# Shaping a minibinder against a ferric uptake regulator family protein

The starting design is a helical minibinder of 73 residues, and the prediction finds no settled place for it on its target, a ferric uptake regulator family protein from Aquisphaera giovannonii.

Target, possibly a single domain: MPMFENELGKFRVLLALEGYRLTSIQGAVAQVAFAFPPPVSPRAVQSHLVRHFGMAVSLATICRTLARLRDWELIRLSPGPENDP

Starting binder: MSKAERVIEAARNAPSYKEKFEVLKKALLENGAPEEYIEIVQSAIKDLESNPEEAEEDFRYSLRRVRRFLEAQ

Folding the sequences together gives this model.
């Protein structure tokens, strides 16, 4: 059962307005990010994706997705260079 | 021409995504960037074989972050 359906729905709508589809990779990153207490760490998201989703996702892809979520005010990122858009 | 501008130009002119990312990684290492910056670029290099379609967006993202880092020096 997917968690954070409201937040994920907002992300999907905002992506669609920009002409993008919500991919399964981006959806998984977002759901993990929504579950984390703010601020969200890219490394913690990466580790969680491996452990709970069995997904090896590059930090570049995770950071891109988190930056978009931050820019749309859907999450708050932890301080640090990897979180700088 | 600033250091950031030289690095950006060199990365854009590199003939492959692997070489583009290597230019960015070298610049980060030479300027003492936090390990997180290195890991992002390194992960993009490792992902080239499996997910070549992600390369352009990963490069644009990495380029923007390296530019901002160097400009903040």
């Amino acid at each position: 059962m997917p968690m954070f359906e409201n937040e994920l729905g907002k992300f999907r709508v905002l992506l669609a307005l920009e002409g993008y589809r919500l991919t399964s990779i981006q959806g998984a990153v977002a759901q993990v990010a929504f579950a984390f207490p703010p601020p969200v760490s890219p490394r913690a998201v990466q580790s969680h994706l491996v452990r709970h989703f069995g997904m090896a996702v590059s930090l570049a892809t995770i950071c891109r997705t988190l930056a978009r979520l931050r820019d749309w005010e859907l999450i708050r990122l932890s301080p640090g260079p990897e979180n700088d858009p | 021409m600033s250091k950031a501008e030289r690095v950006i130009e060199a990365a854009r002119n590199a003939p492959s995504y692997k070489e583009k990312f290597e230019v960015l990684k070298k610049a980060l290492l030479e300027n003492g960037a936090p390990e997180e910056y290195i890991e992002i670029v390194q992960s993009a290099i490792k992902d080239l074989e499996s997910n070549p379609e992600e390369a352009e967006e990963d490069f644009r993202y990495s380029l923007r972050r390296v530019r901002r880092f160097l400009e903040a020096q």

All structures and outcomes here come from computation, not from experiment. Each trial mutates the running best, initially the starting design. Residues belong to the binder unless marked as the target's.

## Trial 1: Phe21Leu + Asp47Glu + Arg65Lys

What do three fairly conservative swaps, in helices 2, 3 and 4, achieve?

Result: Predicted binding is about the same. The binder still lacks a reliable pose, and the starting design stays.

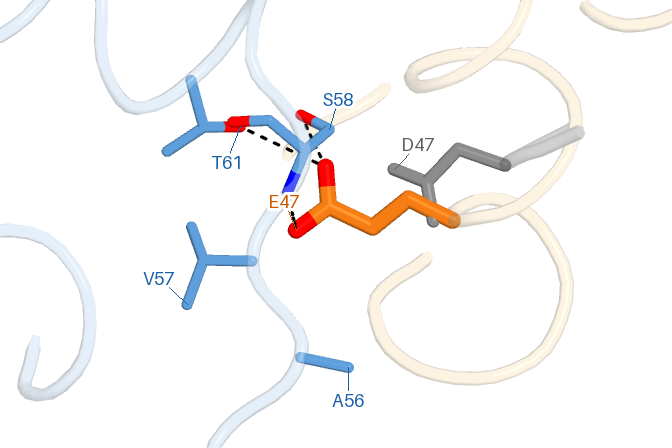
Asp47Glu near target Ala56, Ser58 and Thr61, with the old side chain gray, the new one orange and target residues blue. Each close-up shows one of several predicted models, with close polar atoms joined by dashes; the discussion ignores those that don't recur across predictions.

## Trial 2: Asp47Gly + Glu54Met + Tyr61His

What if helices 3 and 4 each lose an acid, and a tyrosine becomes histidine?

Result: The variant scores below the starting design. Neither has dependable contacts to explain why.

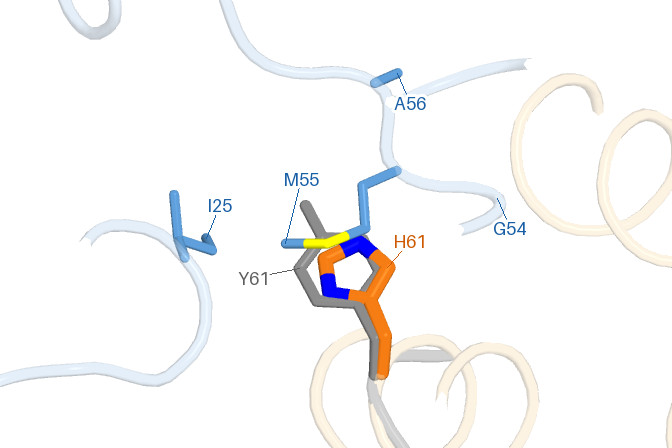
Tyr61His near target Ile25, Met55 and Ala56, with the old binder laid onto the new pose.

## Trial 3: Asp58Tyr

How does an aromatic ring fare in place of a short acid in helix 4?

Result: Predicted binding is weaker, and the binder's placement remains uncertain.

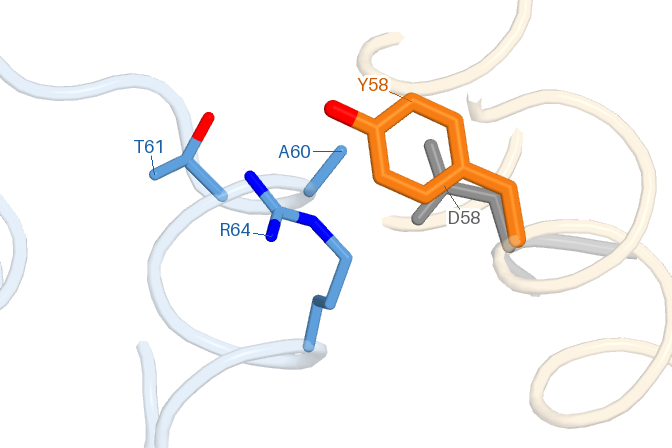
Asp58Tyr near target Ala60, Thr61 and Arg64, with the old binder laid onto the new pose.

## Trial 4: Glu57Lys

What about reversing the charge next door?

Result: Glu57Lys comes out behind in the prediction, with no trustworthy pose to interpret.

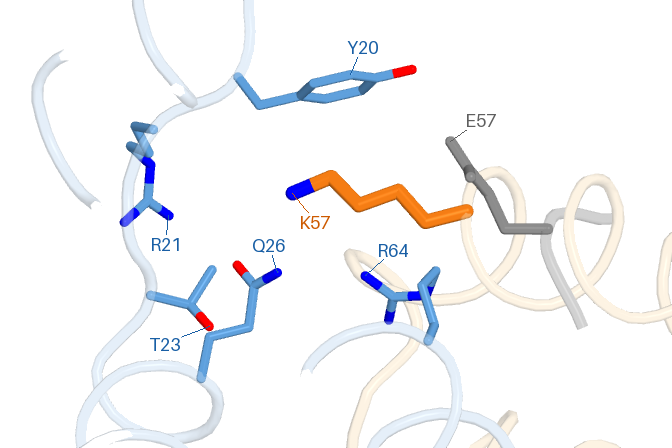
Glu57Lys near target Tyr20, Gln26 and Arg64.

## Trial 5: Arg64Phe

Does it matter if helix 4 trades a positive charge for a hydrophobic ring?

Result: The variant scores about level with the starting design, still has no clear site, and is set aside.

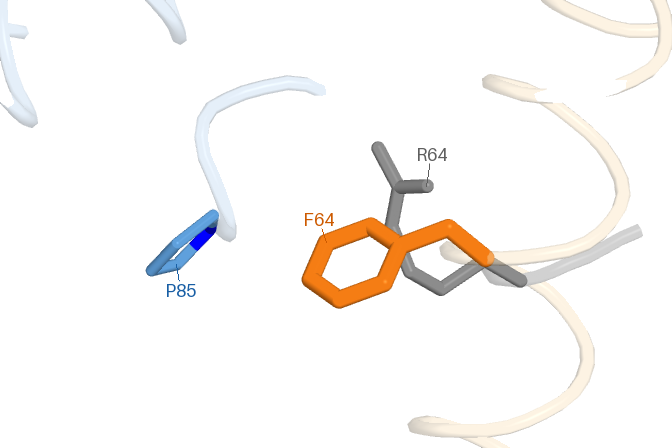
Arg64Phe near target Pro85.

## Trial 6: Ser43Leu

What follows when a small polar residue in helix 3 becomes larger and nonpolar?

Result: Predicted affinity is lower. With the pose unresolved, the cause is unclear.

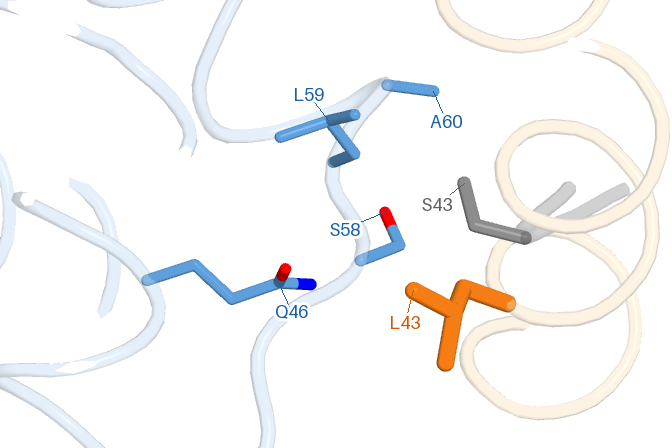
Ser43Leu near target Gln46, Ser58 and Leu59.

## Trial 7: Ile40Met + Tyr61Phe + Ser62Met

Suppose helices 3 and 4 each gain a methionine, while a tyrosine loses its hydroxyl?

Result: The modelled interface improves, and this becomes the running best. A definite pose appears: Met40 rests against target Leu59, Ala60 and Cys63, Phe61 against target Cys63 and Arg64, and Met62 against target Ala60. Burying nonpolar surface around this target helix plausibly anchors the binder, though the trial cannot apportion credit among the mutations.

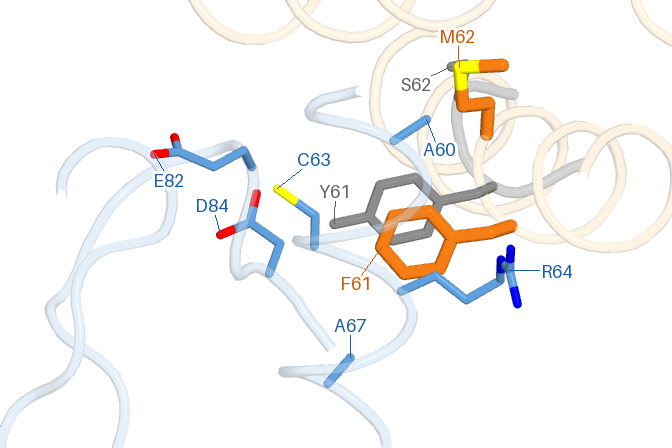
Tyr61Phe + Ser62Met near target Ala60, Cys63 and Arg64.

## Trial 8: Glu39Asp

What does shortening an acid in helix 3 by one carbon do?

Result: Predicted binding is stronger, and Asp39 is carried forward. Glu39 forms a salt bridge with target Arg43; Asp39 keeps it and also packs against that arginine. The shorter chain may allow a snugger pairing. Elsewhere, Asn51 loses its packing with target Ile25, as does Asp58 with target Thr61.

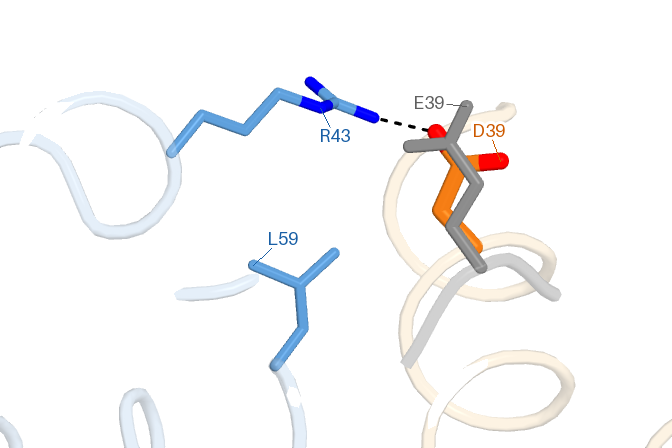
Glu39Asp near target Arg43 and Leu59.

## Trial 9: Pro34Tyr + Glu57Leu + Met62Ser

What if a loop proline becomes tyrosine, while helix 4 loses an acid and regains its serine?

Result: The variant scores far below the running best and has no reliable pose. Beforehand, Pro34 touches target Pro81, Glu57 forms a salt bridge with target Arg64, and Met62 covers target Ala60. Any of these losses could matter.

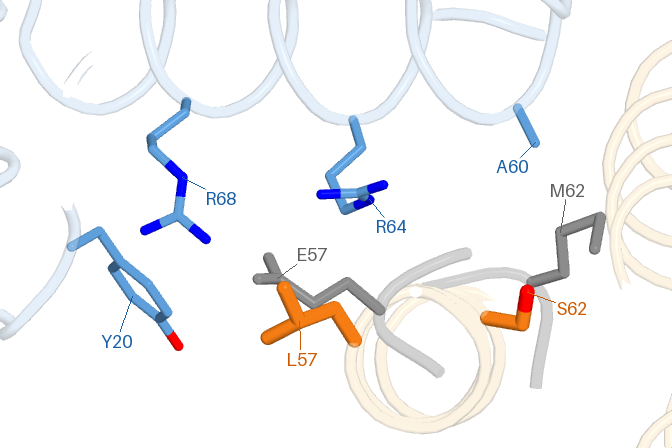
Glu57Leu + Met62Ser near target Ala60, Arg64 and Arg68.

## Trial 10: Asp47Val

How does a small, branched hydrophobic residue compare with an acid in helix 3?

Result: Predicted affinity is much higher, and Val47 joins the running best. Asp47 packs only against target Ser58, whereas valine also reaches target Ala56. It probably fits this loop without the cost of stripping water from a charge.

Other contacts shift too. Asn51 regains target Ile25, and Glu54 hydrogen-bonds to target Thr23 and meets target Thr61. Pro34, Glu36 and Tyr37 give up contacts around target Pro81 and Glu82.

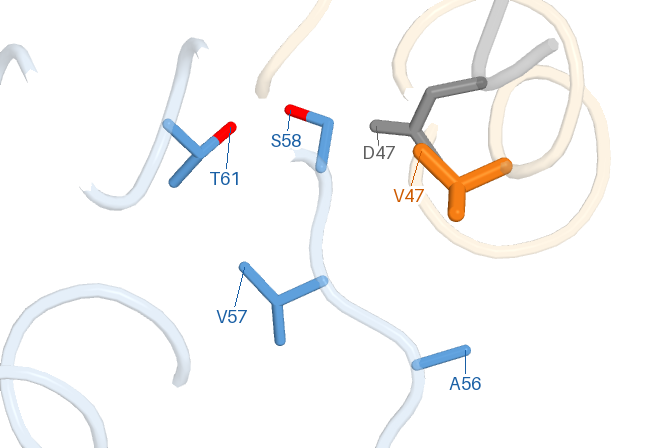
Asp47Val near target Ala56, Val57 and Ser58.

## Trial 11: Phe61Tyr

What happens when this helix 4 ring gets its hydroxyl back?

Result: Predicted binding is essentially unchanged, and Phe61 stays. Both rings lie against target Ala60, Cys63 and Arg64, suggesting that the ring matters more than the hydroxyl. Arg65 loses its contacts with target Glu82 and Asp84 at no evident cost.

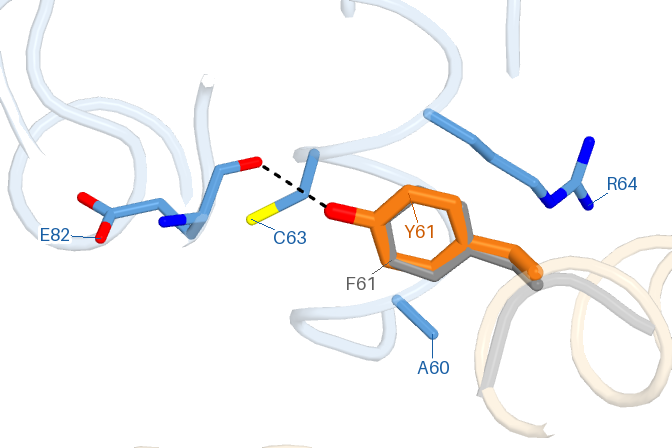
Phe61Tyr near target Ala60, Cys63 and Arg64.

## Trial 12: Asp58Tyr

How does this mutation fare now that the binder has a defined site?

Result: The modelled interface deteriorates sharply, and the pose becomes uncertain. Asp58 hydrogen-bonds to target Ser58 and Thr61, including the latter's backbone, packs against target Ala60 and Thr61, and forms a salt bridge with target Arg64. A short carboxylate suits the start of a helix, where backbone NH groups need partners. Bulky, neutral tyrosine probably cannot reproduce that network.

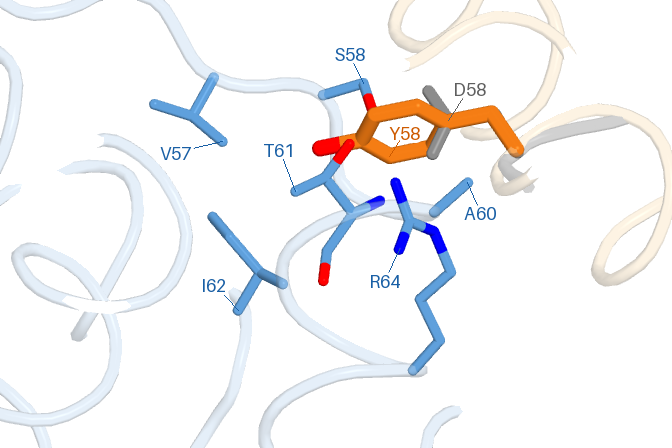
Asp58Tyr laid onto the earlier pose, near target Ser58, Thr61 and Arg64.

## Trial 13: Glu57Trp

What comes of exchanging the neighbouring acid for a large aromatic?

Result: Glu57Trp comes out behind in the prediction. Tryptophan keeps the packing against target Arg64 and adds target Tyr20, but forfeits salt bridges to target Arg64 and Arg68. Arg65 also loses its hydrogen bond to the backbone of target Glu82. Charge pairing seems worth more here than added surface.

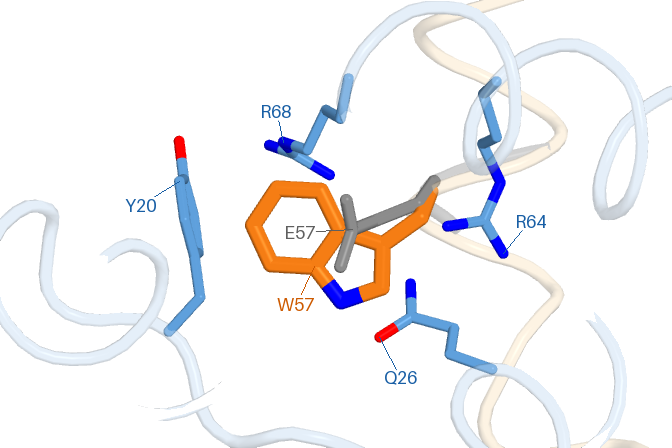
Glu57Trp near target Tyr20, Arg64 and Arg68.

## Trial 14: Glu57Ile + Asp58Gln + Arg68Trp

What if three charged residues in helix 4 turn neutral?

Result: Predicted binding is far weaker, with no settled pose. Both acids pair with target Arg64 in the running best, and binder Arg68 hydrogen-bonds to the backbone of target Pro85. Losing the acids is a likely cause, though no mutation is isolated.

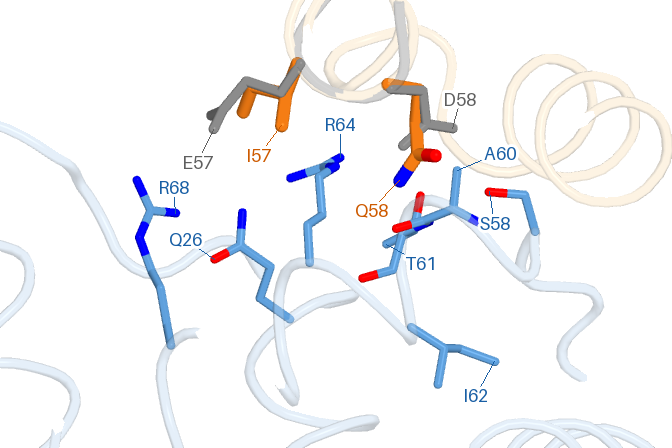
Glu57Ile + Asp58Gln laid onto the earlier pose, near target Thr61, Arg64 and Arg68.

## Trial 15: Glu57Leu + Met62Phe + Arg68Asn

And if Asp58 stays while three other helix 4 residues change?

Result: Predicted affinity is much lower, and the binder cannot be placed reliably. The mutations remove the Glu57 salt bridges, put a rigid ring where Met62 meets target Ala60, and shorten the residue reaching target Pro85. Their separate effects are unknown.

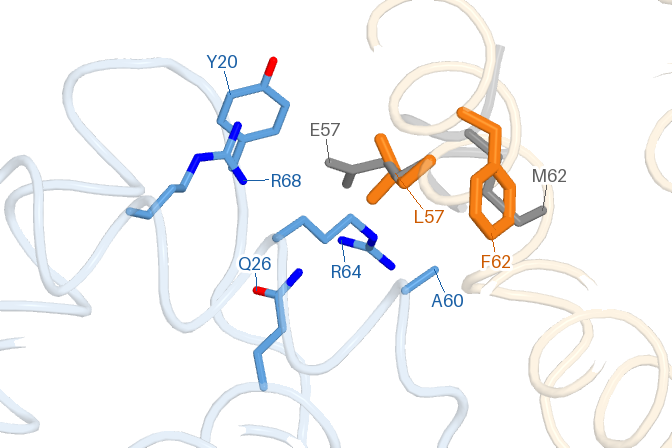
Glu57Leu + Met62Phe near target Ala60, Arg64 and Arg68.

## Trial 16: Arg65His

What does histidine do in place of a long arginine in helix 4?

Result: The two designs roughly tie in the prediction, so Arg65 remains. Arginine hydrogen-bonds to the backbone of target Glu82 and Asp84 and packs against the latter; histidine leans on target Pro85 instead. The target's tail appears to accept either.

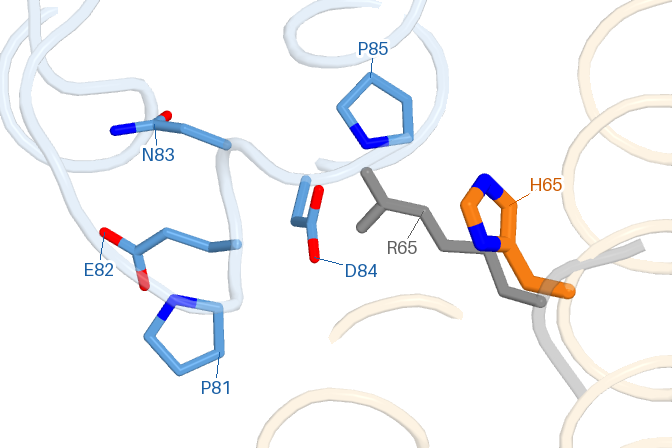
Arg65His near target Glu82, Asp84 and Pro85.

## Trial 17: Met40Arg

How does a positive charge fare in place of the helix 3 methionine?

Result: Met40Arg scores far below the running best. Met40 sits against target Ala60, whereas arginine touches target Leu59 and hydrogen-bonds to the backbone of target Pro81 and Glu82. Ser43 gains packing with target Leu59, while Arg65 loses some contact with the target's tail. The new bonds apparently cannot repay disturbing the nonpolar cover over target Ala60.

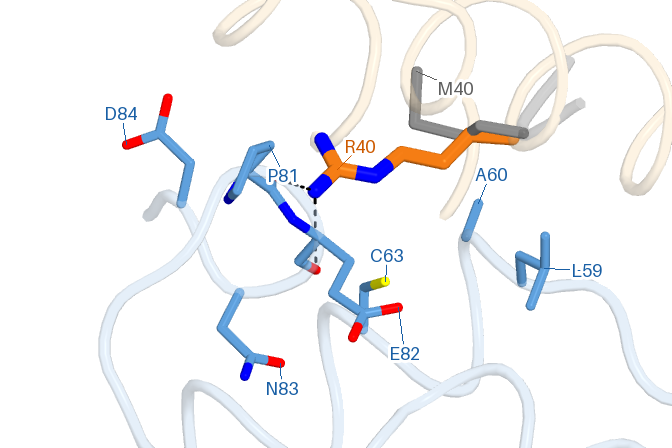
Met40Arg near target Leu59, Ala60, Pro81 and Glu82.

## Glu39Asp + Ile40Met + Asp47Val + Tyr61Phe + Ser62Met

The overall best design combines the mutations of trials 7, 8 and 10. Its predicted binding is far stronger than that of the start, and its interface is modelled with confidence.

Final binder: MSKAERVIEAARNAPSYKEKFEVLKKALLENGAPEEYIDMVQSAIKVLESNPEEAEEDFRFMLRRVRRFLEAQ

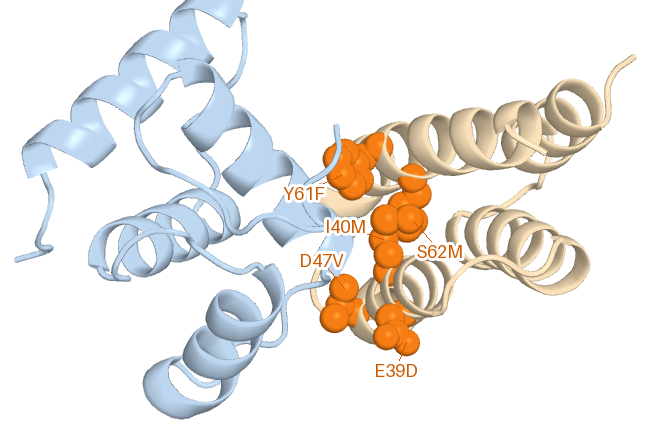
The final complex, with the target pale blue, the binder pale orange and side chains that differ from the start as orange spheres.

## What does this target want from a binder?

The predictions favor a nonpolar centre on helices 3 and 4: methionines at 40 and 62 against target Ala60, phenylalanine or tyrosine at 61 against target Ala60, Cys63 and Arg64, and a small hydrophobic residue, valine, at 47 against target Ala56 and Ser58.

Around it, they favor acids facing arginines. Asp39 pairs with target Arg43, while Glu54, Glu57 and Asp58 converge on target Arg64, with Glu57 also reaching target Arg68. Position 65, facing the target's tail, accepts arginine or histidine.

They disfavor arginine at 40 and replacing the acids at 57 or 58. Replacing Met62 also looks risky, although that evidence comes only from combined mutations.